A glutamate flanked by other acidic residues marks the helical face of Gsr3887, a protein from Gloeobacter violaceus, targeted here by an 82-residue minibinder. All structures and outcomes below were computed, and none was tested experimentally.

Target: MTVNVAPIAEEDQSPQPVWVGPFAAARHLGYACARSMERLRPRMPEGICWVKLNSRTVRYNLDALELWAECQGSPDVWAAAVEELRAQRAARVGVL

Starting binder: MKPVSEMSLAEVRREMRRRKRRFRRLYRRRRAEAAGDPARRARVIRYAALFAIHMRYALRDPGLAHANLRQALRLTALLRAQ

The two are predicted to dock like this:
């Protein structure tokens, strides 16, 4: 069995992804205003792309949003991408 | 197209945008052709997922842009072969 102890993807976004408010999220996606994020939320996976901290406060995961945009809003492409990243992360952990 | 290793960051990013558009069109065609073939459809979807991952990482880290363009080109070839 070959063991690779060297990190292959040395900065897997450690520290964890930055959770941001609606203004930063909208700017990242190229929208003019934060209200656009309200229209997009139902099309995005809750808990992954966004969370409600309370009834008034929503936070967005920029890493997940960017990936969602690259998947073109396709749920099956998105699900496969999330699975692929999870598998890649698990493989790195299993090598440690 | 000149070798990826000779491209500037600006050229890589422009080529990535062009490849994204081409890949999207090819994906839609291959996805429709794979209707009724679950194994082929799964491969097509997985190639699109991997392409999306490499596009995302190219936007994040300029030091990985060339490597991600190479992977985008490889994934386009794999999808075309479906």
């Amino acid at each position: 069995m070959t063991v690779n102890v060297a990190p292959i993807a040395e900065e897997d976004q450690s520290p964890q992804p930055v959770w941001v408010g609606p203004f930063a999220a909208a700017r990242h996606l190229g929208y003019a205003c934060a209200r656009s994020m309200e229209r997009l939320r139902p099309r995005m996976p809750e808990g992954i792309c966004w969370v409600k901290l309370n009834s008034r406060t929503v936070r967005y995961n920029l890493d997940a949003l960017e990936l969602w945009a690259e998947c073109q809003g396709s749920p099956d492409v998105w699900a496969a991408a999330v699975e692929e990243l999870r598998a890649q992360r698990a493989a790195r952990v299993g090598v440690l | 197209m000149k070798p990826v290793s000779e491209m500037s960051l600006a050229e890589v990013r422009r080529e990535m945008r062009r490849r994204k558009r081409r890949f999207r069109r090819l994906y839609r065609r291959r996805r429709a052709e794979a209707a009724g073939d679950p194994a082929r459809r799964a491969r097509v979807i997985r190639y699109a997922a991997l392409f999306a991952i490499h596009m995302r990482y190219a936007l994040r880290d300029p030091g990985l842009a060339h490597a991600n363009l190479r992977q985008a080109l490889r994934l386009t070839a794999l999808l075309r072969a479906q």

Each mutant was built on the reference, meaning the best design so far. Mutated residues belong to the binder, and their contact partners to the target.

## Mutant 1

Phenylalanine went in place of Arg46, which formed a salt bridge with Glu84 from the binder's second helix. The predicted effect was strongly unfavorable for binding, and no reliable complex emerged. An aromatic ring cannot pair with a carboxylate as arginine does, which probably mattered.

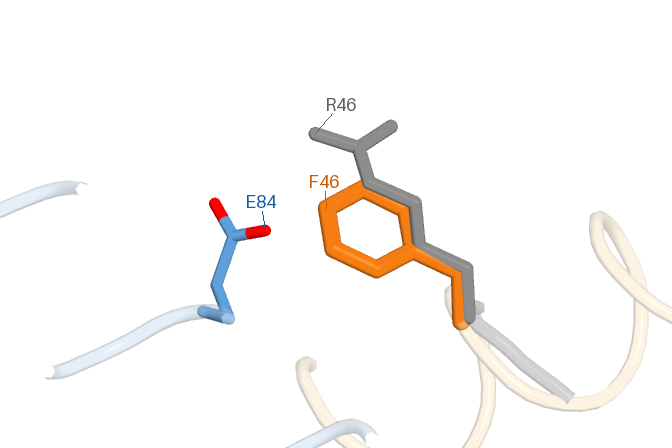
Phenylalanine in place of Arg46, overlaid on the reference pose near Glu84, with the old side chain gray, the new one orange and target residues blue. The close-ups each come from a single predicted structure, whose polar contacts are dashed; the description keeps to bonds found in a majority of the models.

## Mutant 2

Leucine went in place of Arg31, a first-helix residue paired with Asp76. In this binder, the mutation did not appreciably alter predicted binding, and it was not kept. Leu31 made no lasting contact, but the pose shifted and the binder's Arg41 took over Asp76, perhaps compensating.

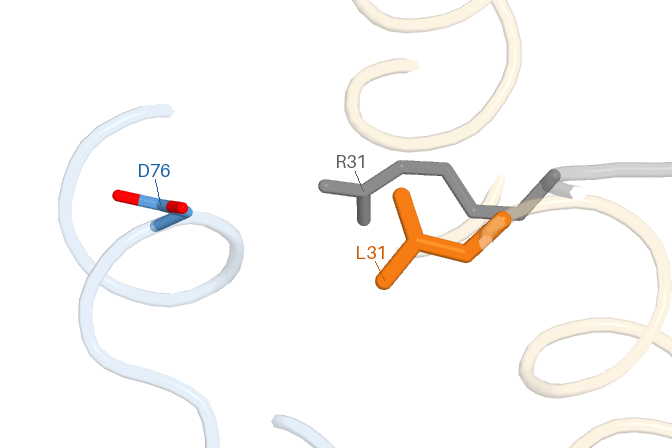
Leucine in place of Arg31, beside Asp76.

## Mutant 3

This combined histidine in place of Arg46 (paired with Glu84), arginine in place of Ile53 (against Ala81, Glu84 and Leu85) and lysine in place of Met55 (against Glu70). Following these mutations, predicted binding was greatly reduced, with no convincing pose. Losing the salt bridge or putting charge against Leu85 could each explain it.

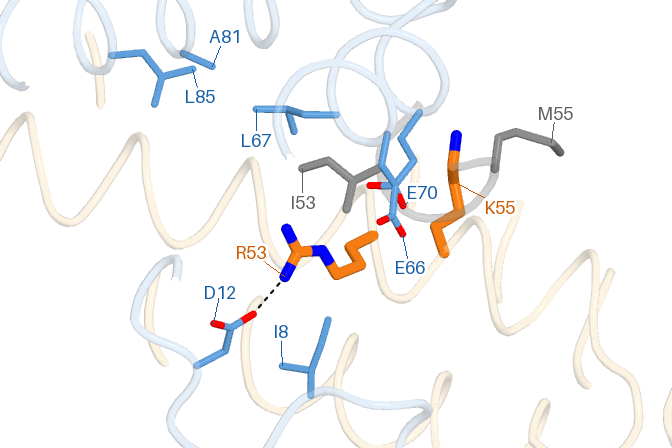
Arginine in place of Ile53 and lysine in place of Met55, with Glu70, Ala81 and Leu85.

## Mutant 4

Tryptophan went in place of Ile45, which rested on Asp76 and Val77, and tyrosine in place of Arg60, which paired with Asp63 and Glu66. The modelled effect was very unfavorable, leaving the docking uncertain. Crowding near Val77 and lost charge pairing were both plausible causes.

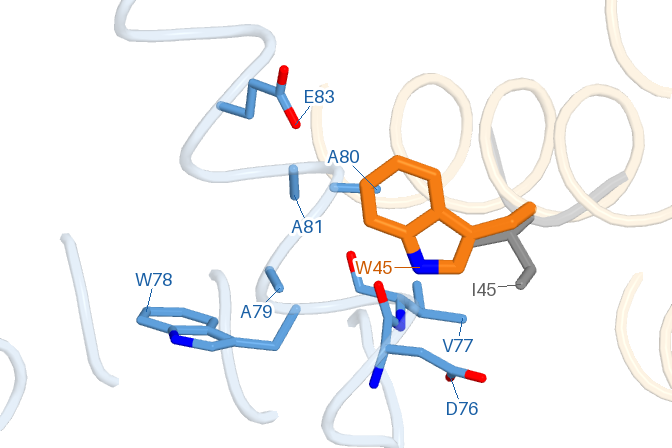
Tryptophan in place of Ile45, overlaid on the reference pose near Asp76 and Val77.

## Mutant 5

Methionine went in place of Ala49, which lay against Ala80 and Ala81. In this binder, it sharply reduced predicted binding, and no dependable pose remained. Alanines facing each other let helices approach closely, so methionine probably had no room.

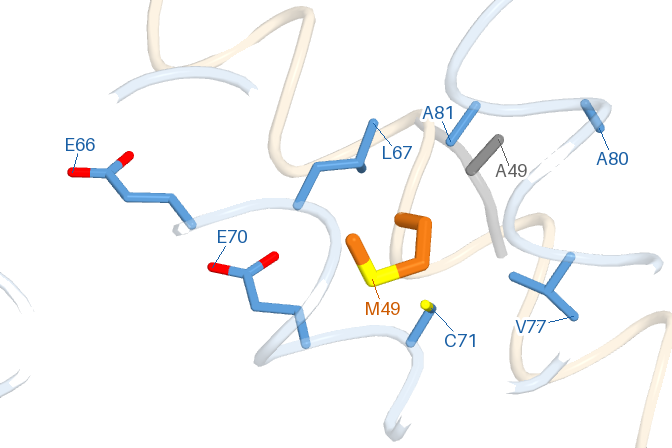
Methionine in place of Ala49, with Val77, Ala80 and Ala81.

## Mutant 6

Asparagine went in place of both Arg46 (paired with Glu84) and Arg60 (paired with Asp63 and Glu66), and glutamine in place of Met55 (against Glu70). Following these mutations, computed binding was reduced. In a shifted pose, Gln55 still met Glu70, but Asn46 only grazed Ala80 and Asn60 had no stable partner. Short, neutral amides were probably poor substitutes on this acidic surface.

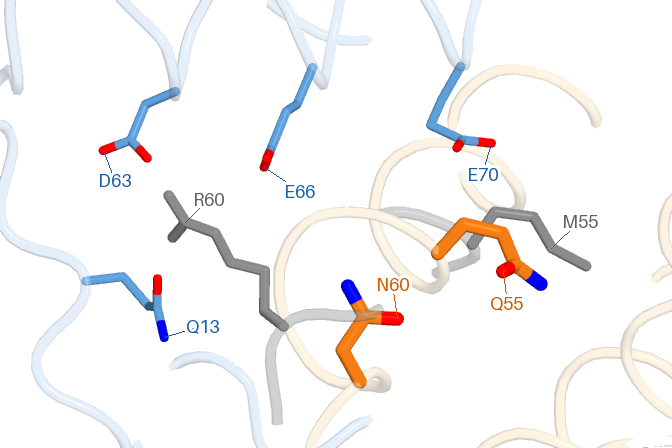
Asparagine in place of Arg60 and glutamine in place of Met55, with Asp63, Glu66 and Glu70.

## Mutant 7

Leucine went in place of Arg24, which touched Gln72, and serine in place of Ala49, which faced Ala80 and Ala81. The predicted effect was unfavorable. The pose moved, but both positions kept their partners, so the contacts offered no clear explanation.

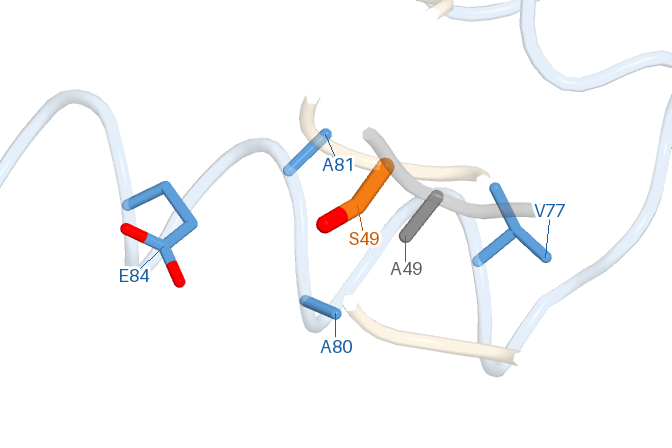
Serine in place of Ala49, with Ala80 and Ala81.

## Mutant 8

This combined isoleucine in place of Ala49 (against Ala80 and Ala81), arginine in place of Leu50 (against Glu84) and alanine in place of Ile53 (against Ala81, Glu84 and Leu85). Together they cut predicted binding severely, and no credible complex formed. Added bulk at 49 and lost packing at 53 may both have contributed.

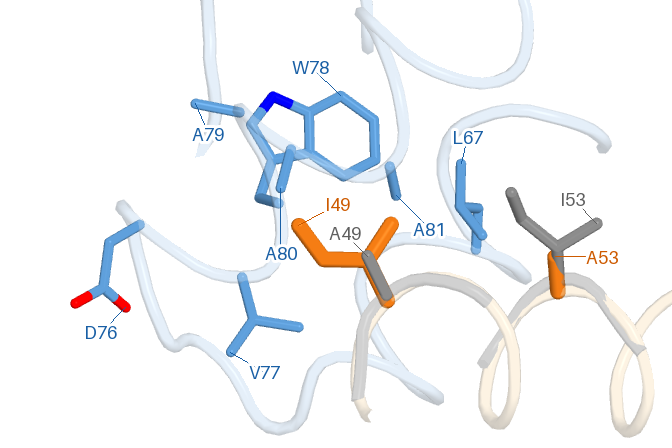
Isoleucine in place of Ala49 and alanine in place of Ile53, overlaid on the reference pose near Ala80 and Ala81.

## Mutant 9

Histidine went in place of Arg56, which formed a salt bridge and a backbone hydrogen bond with Asp63 and lay along Glu66 and Leu67. Afterward, predicted binding was essentially unaltered, so the reference stood. In a shifted pose, His56 kept those neighbors and hydrogen-bonded to Asp63, which apparently sufficed, while the binder's Arg41 paired with Asp76.

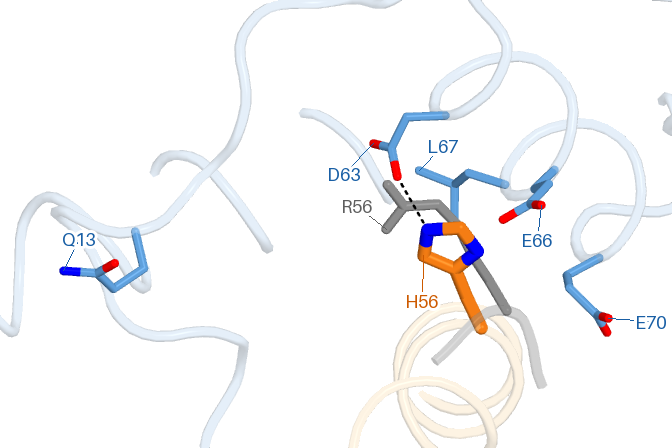
Histidine in place of Arg56, with Asp63, Glu66 and Leu67.

## Mutant 10

Tryptophan went in place of Tyr57, which brushed Leu85, and lysine in place of third-helix Asn68, which had no regular partner. The predicted effect was favorable, and this became the reference. Neither new residue held a contact, but the pose shifted and the binder's Arg56 reached Leu85, suggesting an indirect benefit.

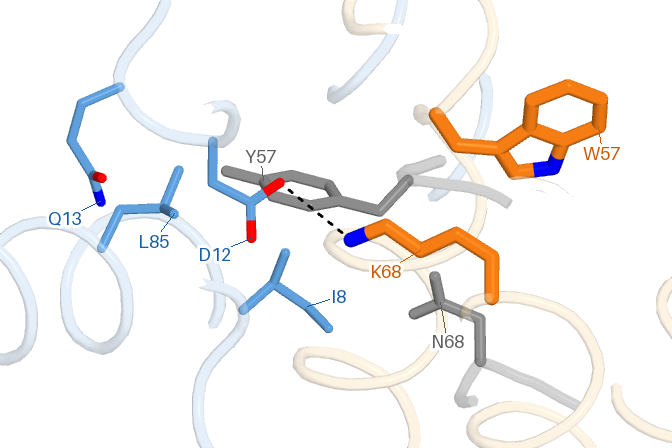
Tryptophan in place of Tyr57 and lysine in place of Asn68, with Asp12, Gln13 and Leu85.

## Mutant 11

Arginine went in place of Ile45, which covered Asp76 and Val77. In this binder, it greatly reduced modelled binding, leaving no trustworthy pose. Despite the neighboring acid, the position seemed to need compact, nonpolar packing on Val77.

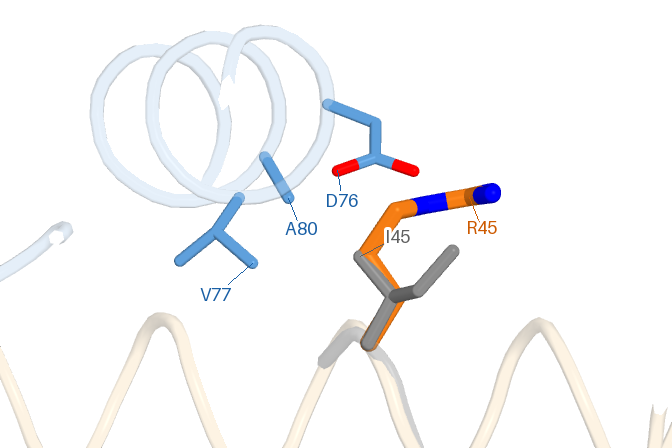
Arginine in place of Ile45, overlaid on the reference pose near Asp76, Val77 and Ala80.

## Mutant 12

This combined tyrosine in place of Arg24 (now paired with Glu70 and touching Gln72), leucine in place of Arg60 (bonded to Glu11, Ser14 and Asp63) and arginine in place of the binder's Gln71 (grazing Ala6). Following these mutations, predicted binding was reduced. The pose shifted, Tyr24 hydrogen-bonded to the Glu70 backbone, Leu60 only skimmed Asp63, and Arg71 found no partner. Losing the polar network at 60 was one likely contributor.

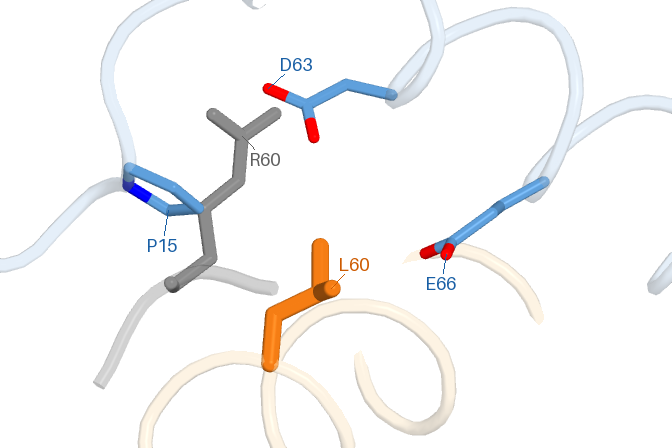
Leucine in place of Arg60, with the reference overlaid on the new pose near Pro15, Asp63 and Glu66.

## Mutant 13

Glutamate went in place of third-helix Leu78, which lightly touched Val3 and Val5. The computed effect was about neutral, and the mutation was not kept. Glu78 held no contact, suggesting a peripheral position. Elsewhere, the binder's Trp57 reached His28, while its Arg56 left Leu85 and its Arg60 lost the Asp63 salt bridge.

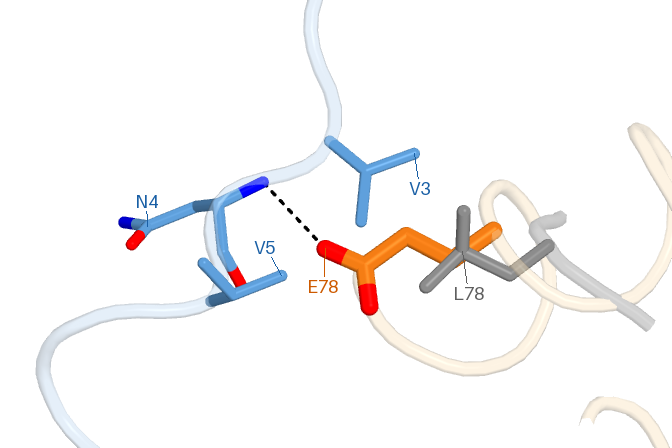
Glutamate in place of Leu78, with Val3, Asn4 and Val5.

## Mutant 14

Isoleucine went in place of both Ala49 (against Ala80 and Ala81) and Leu75 (grazing Val5), and lysine in place of Ile53 (against Ala81, Glu84 and Leu85). In this binder, the trio reduced predicted binding drastically, with no settled pose. Crowding at 49 and charge at 53 were again suspects, though neither was isolated.

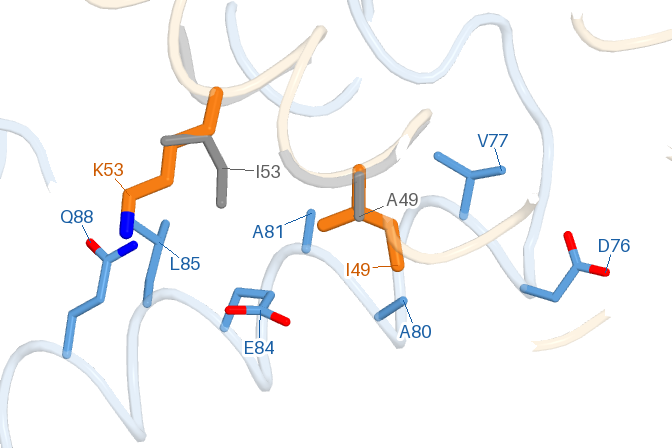
Lysine in place of Ile53 and isoleucine in place of Ala49, overlaid on the reference pose near Ala80, Ala81 and Leu85.

## Mutant 15

Leucine went in place of Ala52, which touched Glu70 and Cys71. Following this mutation, predicted binding was enhanced, making it the reference. Leu52 lay on Glu70 alone and the pose shifted: the binder's Trp57 gained Pro15 and Leu85, its Arg56 moved from Leu85 onto Asp63, and its Arg24 lost Glu70 and Gln72. The larger side chain probably reseated the helix for better packing further along.

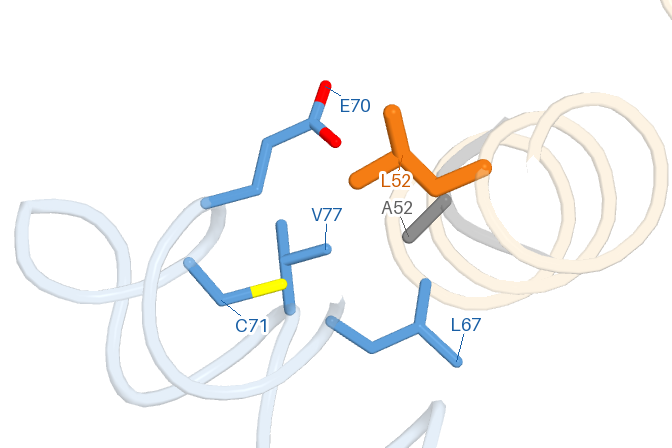
Leucine in place of Ala52, with Leu67, Glu70, Cys71 and Val77.

## Mutant 16

This combined glycine in place of Ala58, glutamate in place of Pro62 and leucine in place of Ala72, all without stable target contacts. The predicted effect was favorable, and all were carried forward. The new residues also lacked partners, but the binder's Asp61 gained Pro15, and its Trp57 traded Asp63 and Leu85 for Gln88. The turn between the second and third helices may have adjusted, though the contacts did not establish a cause.

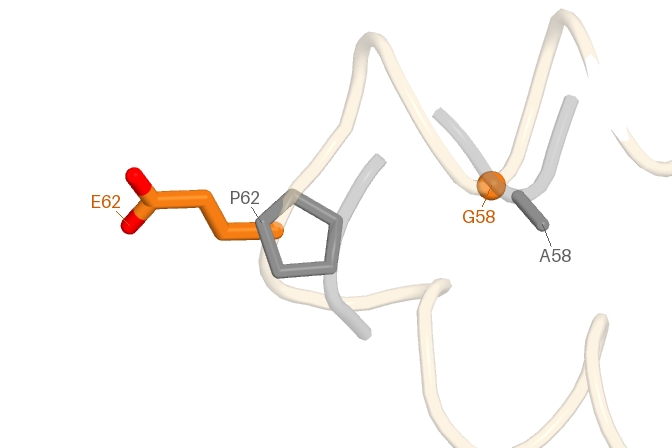
Glycine in place of Ala58 and glutamate in place of Pro62, with no target residue close enough to draw.

## Mutant 17

This combined lysine in place of Arg31 (paired with Asp76), glutamate in place of Ile45 (against Asp76 and Val77) and tyrosine in place of Arg56 (paired with Asp63 and Glu66, against Leu67). In this binder, they reduced predicted binding. Lys31 lost contact, Glu45 sat close to Asp76, and Tyr56 hydrogen-bonded to Glu70 instead. Repulsion between like charges probably added to the cost of the lost salt bridges.

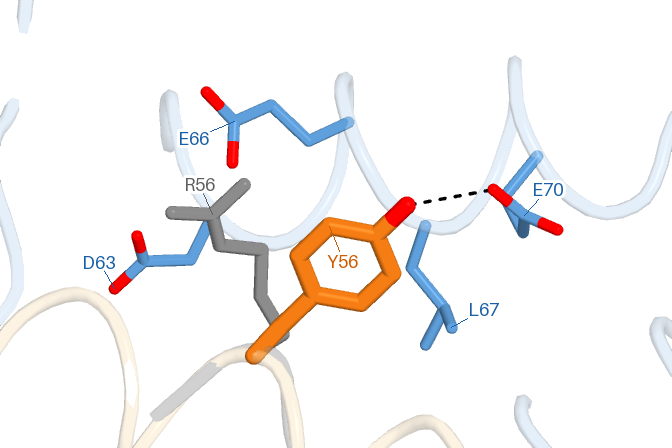
Tyrosine in place of Arg56, with Asp63, Glu66, Leu67 and Glu70.

## Mutant 18

Tyrosine went in place of Trp57 (against Ser14, Pro15 and Gln88), and isoleucine in place of the binder's Leu64 (against Gln13, Ser14 and Pro15). Following these mutations, modelled binding was reduced. In a shifted pose, Tyr57 moved to Asp63, Ala64 and Leu85, Ile64 kept only Pro15, and the binder's Leu52 and Ile53 lost Glu70 and Glu84, respectively. Looser packing on the target's loop may have unsettled the second helix.

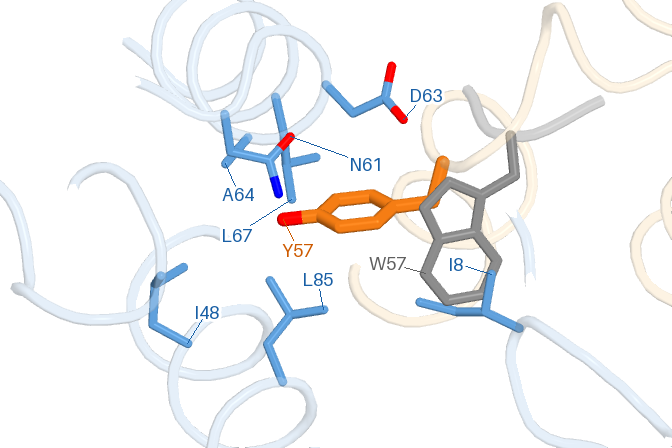
Tyrosine in place of Trp57, with Asp63, Ala64 and Leu85.

## The best design and what the target wants

Mutant 16 was best overall, with a confidently modelled interface and far better predicted binding than the start. It carried Leu52, Trp57, Gly58, Glu62, Lys68 and Leu72.

Final binder: MKPVSEMSLAEVRREMRRRKRRFRRLYRRRRAEAAGDPARRARVIRYAALFLIHMRWGLRDEGLAHAKLRQLLRLTALLRAQ

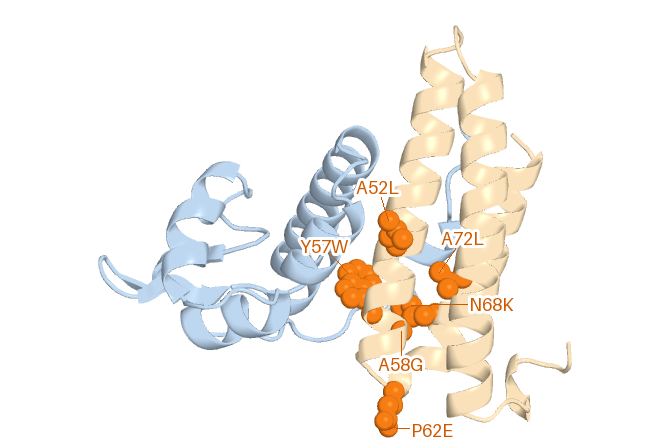
The whole final complex, with the target pale blue, the binder pale orange and side chains differing from the start as orange spheres.

The predictions favored a close-fitting, nonpolar second helix in the binder: isoleucine at 45 over Val77, alanine at 49 against Ala80 and Ala81, leucine at 52 on Glu70, and isoleucine at 53 toward Leu85. Around it they favored arginine at 46 for Glu84 and at 60 for Asp63, with arginine or histidine at 56. The binder's Trp57 and Leu64 covered the target's Pro15 loop, though the evidence for them and for Arg60 came from combined mutations.

Binder positions 31 and 78 tolerated change. The predictions argued against bulk at 49, charge at 45 and loss of arginine at 46, and, less directly, against charge at 53.